# Reading a Designed Interface: A Minibinder against a DUF306 Protein

The target is a DUF306 domain-containing protein from Paracoccaceae.

Target sequence: MFRLALILAMLAQPAAAQSLASRFTGIWRGDGIETGGTRWAMTLFLRPDGAVVDYPDFPCSAYWTLGSESDGRLFATEHLVAGRTLCADDLRVMIRSDGRQGLLIEWTYPDGSVSAVAQLARQ

Starting binder, an 87-residue minibinder: MSIEELKELLEEAKELLEEGEEDSEEAKEIYEIIEGEDLESLAKAFEEGDEDLISVLSKISSFENLPESFRERVMEFALDFIQSIRR

In silico complex, binder last:
């Protein structure tokens, strides 16, 4: 009973004791949908110190530099890595819980307009 | 994170693809990347801090037909590599 009470007290603690980057750590997969309707697959490998992203439909992969956390949202910058092909770079990324067991991702251009959104499931 | 670990991961990926008799388009793409850029070329990318290595590691890490524990080792290597080149 004493150990159960401690567990319940820890569960009652807000997630503020743990960063979103730590909470979202894992392997996530799903599809992105661009504003223009183009759909593409992605795999996100997230750790507290950064992320690696694969886009199997493109000649590019990416890594993310994780930044601030605010109001349940984790912000990042996407750095596209291309073999011999230059890809677009420096999109802003917002990551949040979808309210269930998944993630919602939003990419925005520097001017704030939305480039794409994605819904990911933990693998 | 070392060049020896990279070479071991790439050889293990190749062996797992061959043992699994994988014939999907994704498996062929990964195999061709490893074979087309021999281990020495990828080792050079590692030594030079060439971000193109991240693309190779990402594709290997995302291939679901490889064991999850192996894919996680590749992903951890990729993240360590990224940190080493960001300074």

All structures here are predicted, and every verdict on binding derives from scores computed on the interfaces of those structures, not from a measurement.

## The end of helix 4 and the loop after it

The first candidate carries K59I + E76D, and it is inferior by the score to the reference, which at this point is the starting design. In the reference, K59 on helix 4 forms a salt bridge with the target's D54, and E76 on helix 5 forms one with the target's R47 while also resting against it. Isoleucine has no charge to offer D54, which probably costs something. Aspartate keeps the negative charge on a shorter side chain. The model finds no dependable placement for this candidate, so its new contacts can't be read, and the two mutations can't be separated. The reference stays.

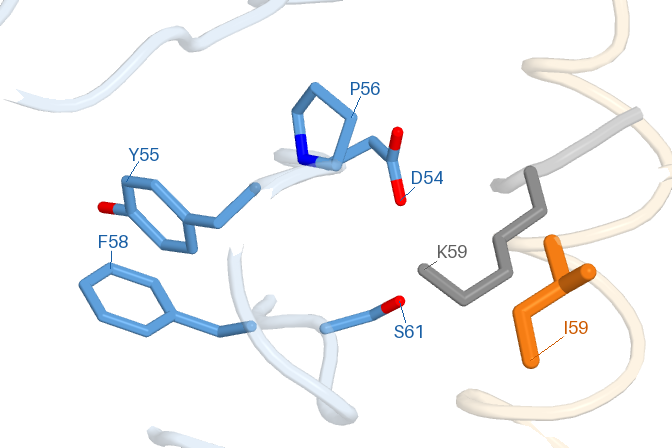
Close-up of K59I, with the old side chain in gray, the new one in orange and the target's D54, Y55, P56, F58 and S61 in blue. The close-ups each come from a single predicted structure, whose polar contacts are dashed; the text goes by what most predictions agree on, which may be fewer bonds.

The next candidate has a single mutation, F63D, in the loop between helices 4 and 5. It is predicted to weaken binding. F63 makes no lasting contact with the target in the reference, so no lost contact accounts for the result. One possibility is that the aromatic ring helps hold the binder's own loop in shape, a role that a small charged residue would fill poorly. The pose is again unreliable, and the reference is unchanged.

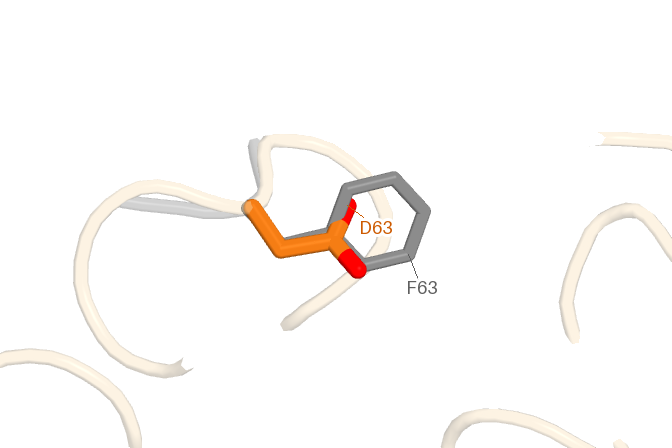
Close-up of F63D, laid onto the earlier design's pose, with no target residue near enough to be drawn.

## Around R29, I27 and Y63 of the target

E64A + M75Y comes next, and its predicted effect is negative. In the reference, the binder's E64 pairs its negative charge with the target's R29 and lies against it. M75, on helix 5, sits against the target's F45 and R47. Alanine is uncharged and short, so it can't keep the salt bridge, a likely part of the loss. Tyrosine at 75 is bulkier and more polar than methionine, but without a trustworthy pose its share is unknown. The reference carries on as before.

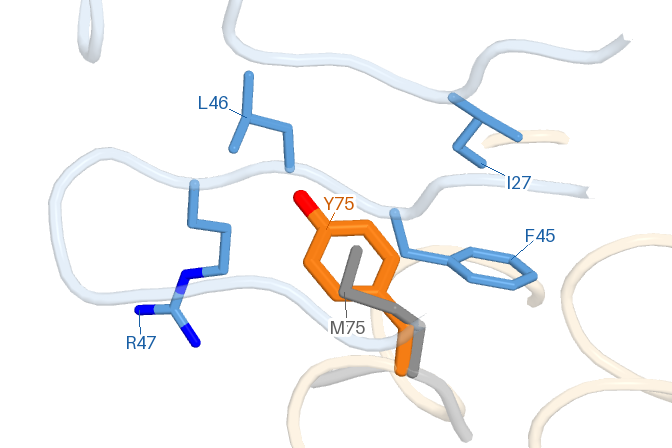
Close-up of M75Y, with the target's I27, F45, L46 and R47.

In the following candidate, S61D + E72Y, the score falls far below that of the reference. The binder's S61, late in helix 4, touches the target's F45, while E72 on helix 5 lies along the target's I27. Aspartate brings a negative charge toward an aromatic ring, which is plausibly unfavorable. Tyrosine might have been expected to suit I27, yet the prediction places this candidate nowhere with confidence, and the pair was not split. Neither mutation is kept.

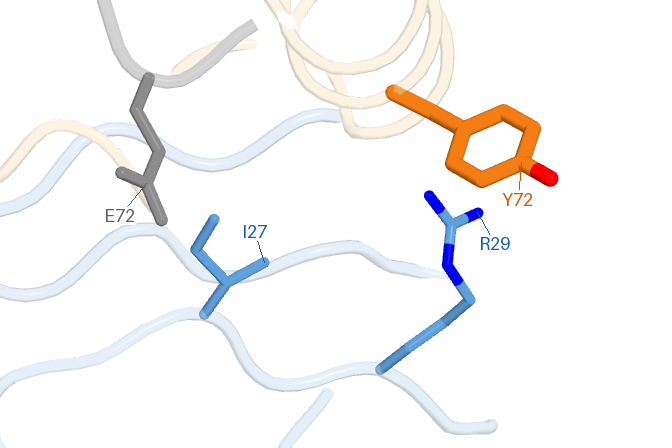
Close-up of E72Y, laid onto the earlier design's pose, with the target's I27 and R29.

E51Y + E76D is also predicted to weaken binding by a wide margin. E51, at the start of the contacting part of helix 4, hydrogen-bonds to the target's Y63 and rests against V81. E76 holds its salt bridge with the target's R47. Tyrosine replaces a compact acid with a large aromatic ring, which may not fit beside Y63 and V81. E76D has now appeared in two inferior candidates, each time with a partner, so it is suspect but not convicted. With no reliable pose to inspect, the reference remains the starting design.

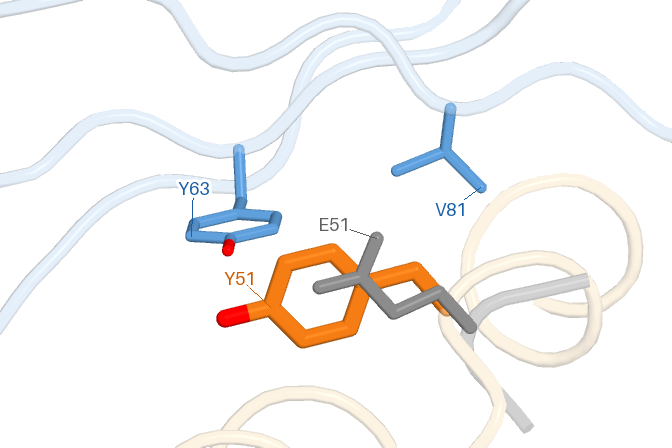
Close-up of E51Y, laid onto the earlier design's pose, with the target's Y63 and V81.

## Position 79 and the strand from R47 to V52

L79I, tested alone, is inferior by the score. L79 on helix 5 covers the target's R47, G50, A51 and V52, a largely nonpolar stretch with an arginine at its edge. Isoleucine is just as greasy and has the same number of atoms, so hydrophobicity can't explain the drop. The difference lies in where the side chain branches, but the uncertain pose doesn't show how that matters. Leucine stays in the reference.

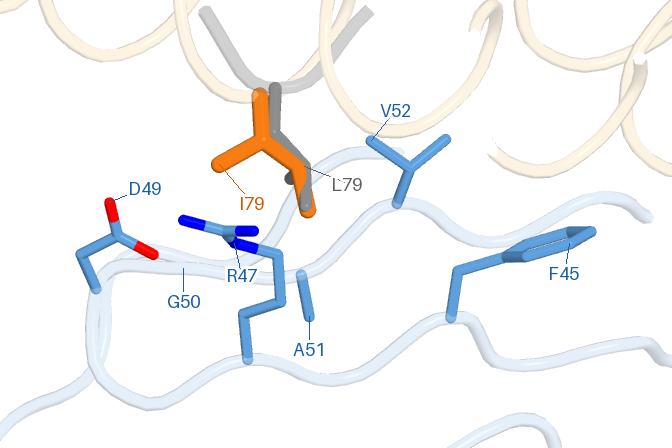
Close-up of L79I, with the target's F45, R47, D49, G50, A51 and V52.

E51R + Q83E is predicted to weaken binding too. E51 has the contacts with the target's Y63 and V81 described above, and Q83, near the end of helix 5, uses its side chain to hydrogen-bond to the backbone of D49. Glutamate at 83 puts a negative charge near the acidic D49, a probable source of repulsion. Arginine at 51 reverses the charge there. The model gives no settled pose, so the blame can't be divided, and both mutations are dropped.

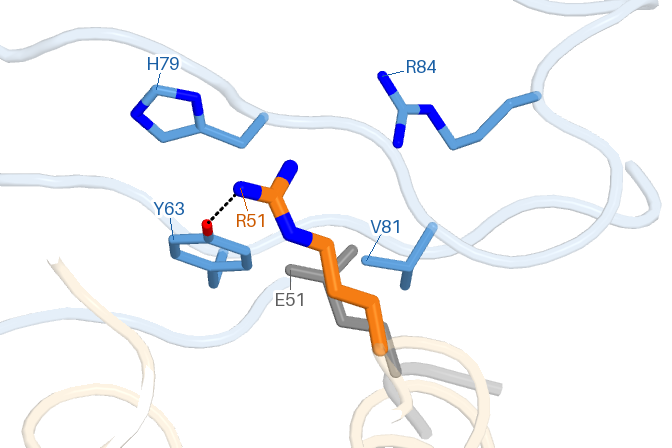
Close-up of E51R, with the target's Y63, H79, V81 and R84.

L79F returns to position 79, and this candidate is superior by the score. Phenylalanine keeps the contacts with the target's R47, G50, A51 and V52 and adds F45. The larger aromatic side chain probably gains from that extra nonpolar contact. The gain isn't free: the hydrogen bond from Q83 to the D49 backbone disappears, and the prediction still favors the change. L79F is carried forward, so the reference now has F79.

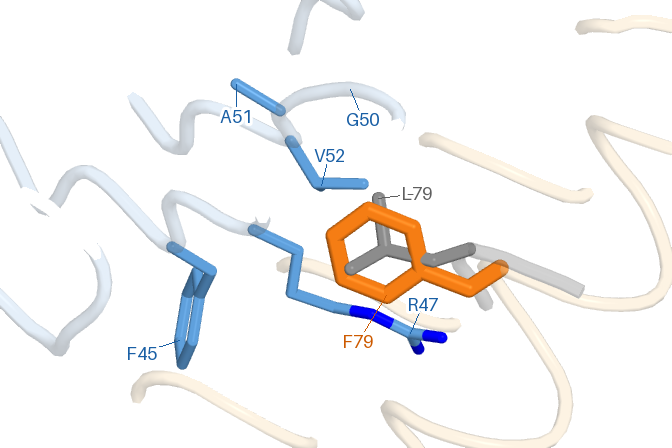
Close-up of L79F, with the target's F45, R47, G50, A51 and V52.

## Small and polar positions across the two helices

S58L, alone, is far inferior to the new reference. S58 sits in helix 4 and hydrogen-bonds to the target's S61. Leucine can't form that bond, and it is much larger than serine, so lost polarity and added bulk are both reasonable suspects. The candidate has no dependable pose to choose between them. Serine is retained.

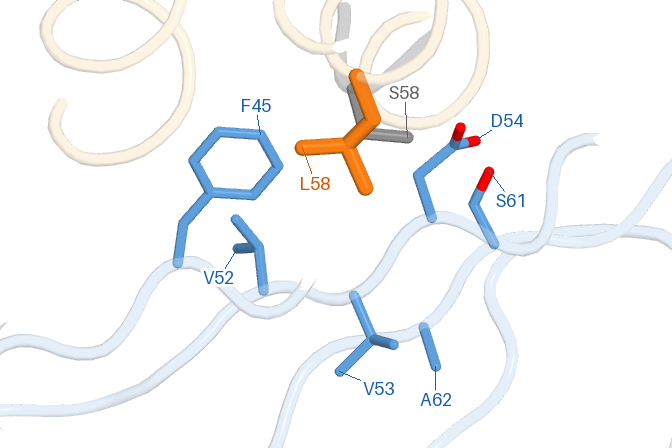
Close-up of S58L, with the target's F45, V52, V53, D54, S61 and A62.

F79Q + R86L causes another large predicted loss. F79 makes the nonpolar contacts just described. In this reference, R86, close to the binder's C-terminus, lies against the target's Y63 and T65 and hydrogen-bonds to T65. Glutamine places a polar group where the target offers mostly nonpolar surface, and leucine can't replace arginine's hydrogen bond. Both changes look costly, but they were made together and the pose is unclear. The reference keeps F79 and R86.

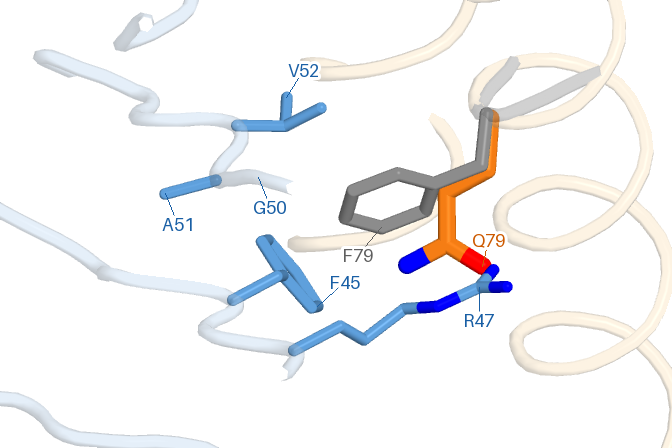
Close-up of F79Q, laid onto the earlier design's pose, with the target's F45, R47, G50, A51 and V52.

E76N isolates position 76, and it is predicted to strengthen binding. E76 forms a salt bridge with the target's R47; N76 gives up the charge and forms a hydrogen bond to the same arginine. On charge alone one would expect the opposite result, and the contacts don't explain the gain. The observation is still useful: an uncharged polar partner for R47 is acceptable here, and the score prefers it. N76 joins F79 in the reference.

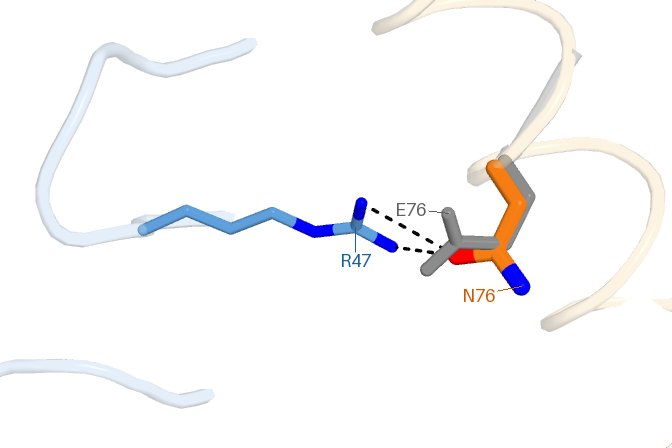
Close-up of E76N, with the target's R47.

S61G + L66F is also superior by the score. The binder's S61 touches the target's F45, and glycine, having no side chain, reduces this to a marginal contact. Position 66, in the loop, has no lasting contact with the target either as leucine or as phenylalanine. The direct contacts therefore offer no reason for the improvement. An effect inside the binder is possible, but neither mutation can be given the credit. G61 and F66 both enter the reference.

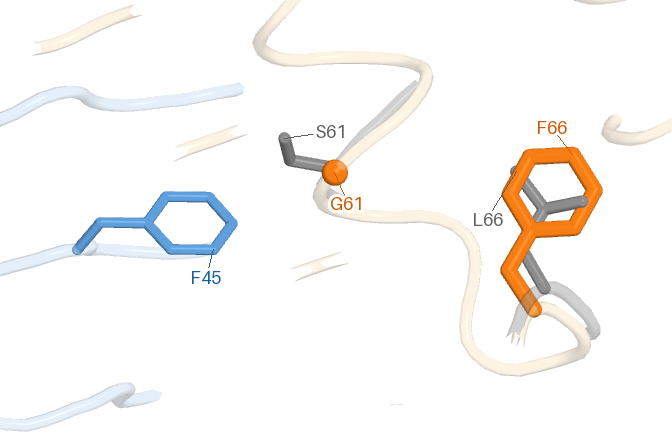
Close-up of S61G + L66F, with the target's F45.

## The side facing R29 and Q123

S58L + R71Q is inferior by the score. In the reference, R71 on helix 5 lies near the target's R29, positive beside positive. Q71 removes that clash of charge and hydrogen-bonds to R29 and Q123. L58 loses the bond to the target's S61 and touches V52 instead. Elsewhere S62 reaches T43, N76 reaches F45 and F79 reaches D49, but E51 loses Y63 and V81, and I54 loses Y63. The gains probably don't repay the losses around Y63. The reference keeps S58 and R71.

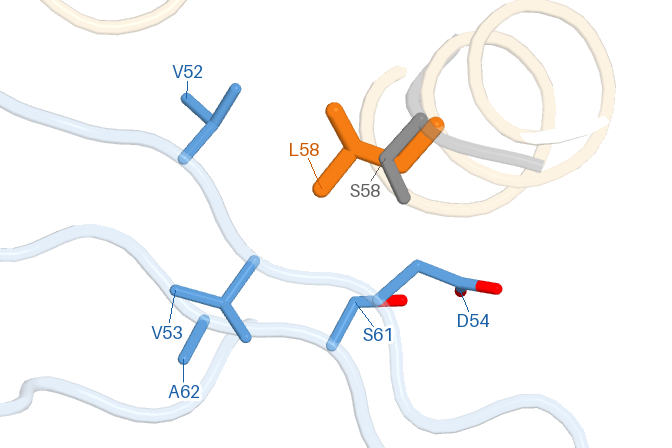
Close-up of S58L, with the target's V52, V53, D54, S61 and A62.

E68L, made alone, has a negative predicted effect. E68, near the start of helix 5, has no lasting target contact, while L68 grazes the target's I27. Meanwhile E64 and R71 each gain a hydrogen bond to Q123. On paper the contacts improve, so they don't account for the lower score. E68 stays for now.

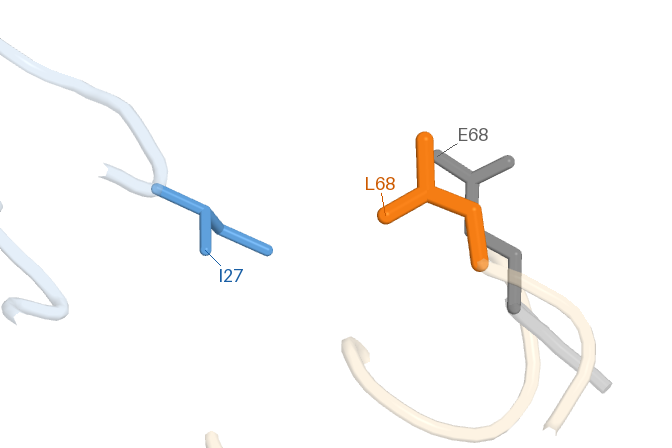
Close-up of E68L, with the target's I27.

E64K + N76E is predicted to weaken binding. E64 has its salt bridge with the target's R29; K64 still lies against R29, but now with matching positive charges, which should repel. At 76, glutamate restores the salt bridge with R47 in place of asparagine's hydrogen bond. That swap reverses a mutation the score favored earlier, so both changes may contribute. The reference holds on to E64 and N76.

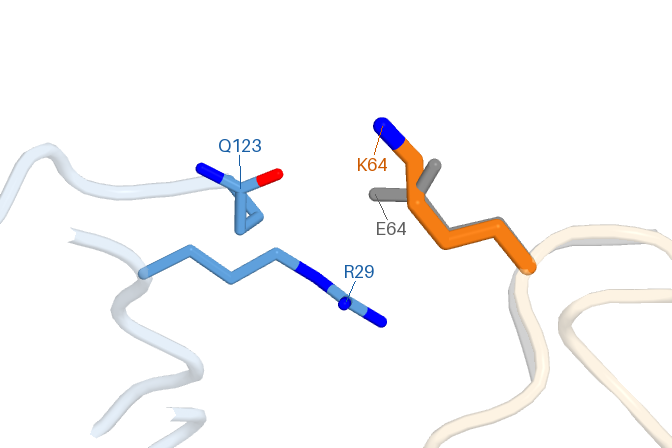
Close-up of E64K, with the target's R29 and Q123.

K59R + S62T is inferior by the score as well. R59 keeps the salt bridge with the target's D54, so that interaction alone doesn't secure the result. At 62, the hydrogen bond from the binder's backbone to R29 survives, but threonine exchanges the contacts with F45 and D54 for one with T43. The binder's S55 also loses its hydrogen bond to the target's S61. These losses may matter, though the two mutations remain entangled. Neither is adopted.

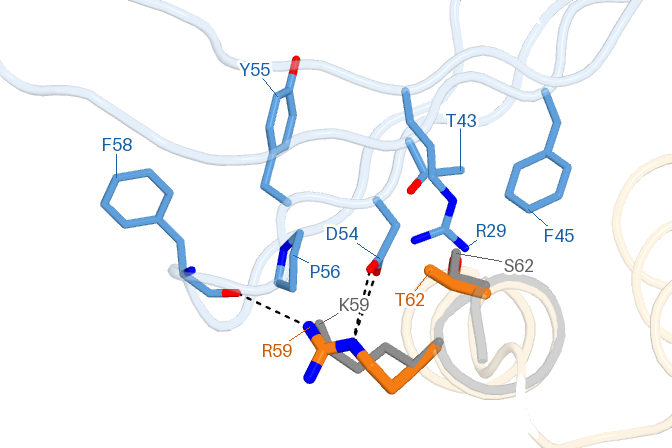
Close-up of S62T + K59R, with the target's R29, T43, F45, D54, Y55, P56 and F58.

## From Y63 to V52, and back to position 79

I54V tests helix 4 on its own, and it is predicted to weaken binding. I54 rests against the target's Y63 and V81; V54 keeps V81 and loses Y63. Valine is the smaller residue, so reduced nonpolar contact is a likely reason. Isoleucine stays.

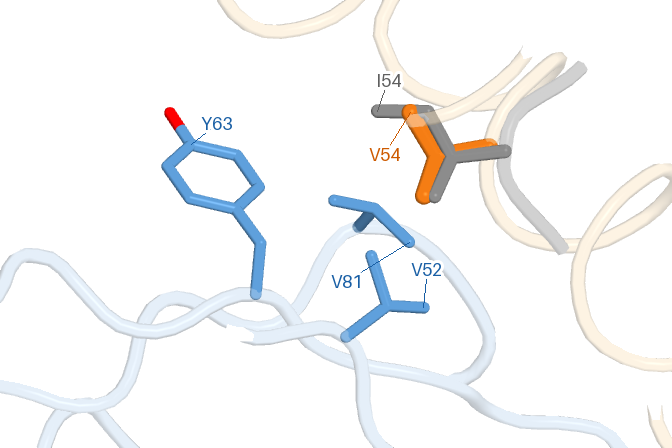
Close-up of I54V, with the target's V52, Y63 and V81.

E68L + F79I is superior by the score. L68 now rests against the target's I27 and Q123. I79 keeps F45, R47, A51 and V52 but leaves G50. In addition, S62 touches T43, E64 hydrogen-bonds to Q123, and R71 lies against I27, no longer crowding R29. More nonpolar contact around I27 probably helps. Yet E68L failed beside F79, and isoleucine failed at 79 in the starting design, so the benefit depends on the combination or the surroundings. L68 and I79 both enter the reference.

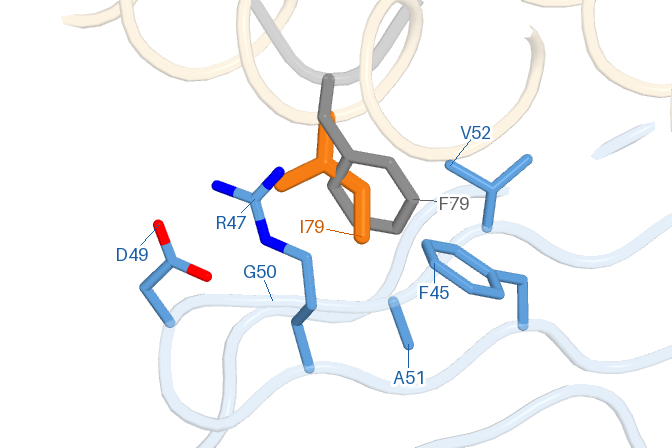
Close-up of F79I, with the target's F45, R47, D49, G50, A51 and V52.

S58T + Q83N scores about level with the reference, so no clear change in binding is predicted. T58 loses the hydrogen bond to the target's S61 and touches V52. N83 keeps the bond to the D49 backbone and adds one to D49 itself. A78 gains V52, while D80 comes near D49, negative beside negative, and I54 loses Y63. Gains and losses may roughly cancel. Without an advantage, the pair isn't carried forward.

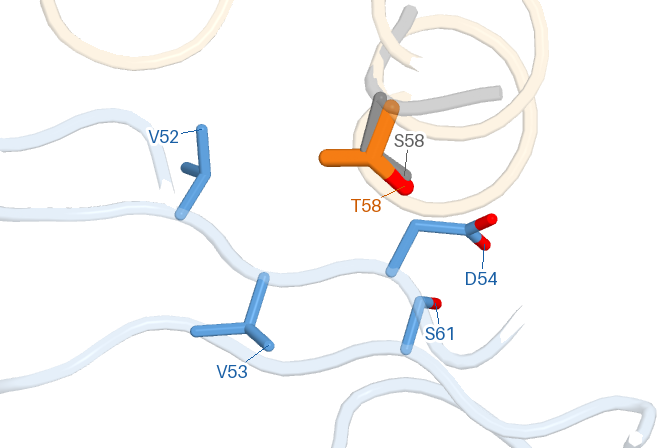
Close-up of S58T, with the target's V52, V53, D54 and S61.

## The final interface and what this target wants

The overall best is the reference that holds G61, F66, L68, N76 and I79, and it is predicted to bind far better than the starting design.

Final binder sequence: MSIEELKELLEEAKELLEEGEEDSEEAKEIYEIIEGEDLESLAKAFEEGDEDLISVLSKIGSFENFPLSFRERVMNFAIDFIQSIRR

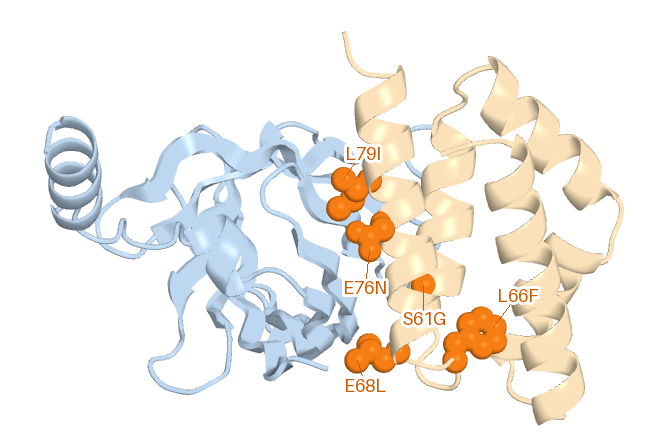
The whole final complex, with the target in pale blue, the binder in pale orange and the side chains that differ from the start as orange spheres.

The predictions favor a nonpolar core on helix 5. Position 79 wants a hydrophobic side chain against the target's F45, R47, A51 and V52. Which one is best depends on context: phenylalanine beats leucine in the starting design, while isoleucine succeeds only later, alongside L68. Glutamine there came with a large loss, though R86L was present too. L68 itself helps only in company with I79, where it covers I27 and Q123. M75 adds contact with F45 and V52, and its one replacement, tyrosine, was tested with E64A.

On helix 4, position 54 favors isoleucine over the smaller valine, against Y63 and V81. Position 58 favors a small side chain. Leucine alone costs a great deal, while threonine, paired with Q83N, breaks even despite losing the bond to the target's S61, so size may matter more than that bond.

Polar partners suit the edges. N76 is preferred to glutamate beside R47, even though glutamate makes the salt bridge. E64 beside R29 and K59 beside D54 are worth keeping, but every replacement of either was tested with another mutation. Q83 reaches the D49 backbone; an amide seems safer there than an acid, again from paired tests only. The joint gain from G61 and F66 can't be divided, and F63 appears to matter without touching the target.

What the predictions advise against is a bulky leucine at 58, a trimmed side chain at 54 and, less certainly, a polar residue at 79 or a positive charge at 64 facing R29. They also counsel patience: a mutation that fails in one background, as E68L and L79I do, can belong to a better design in another.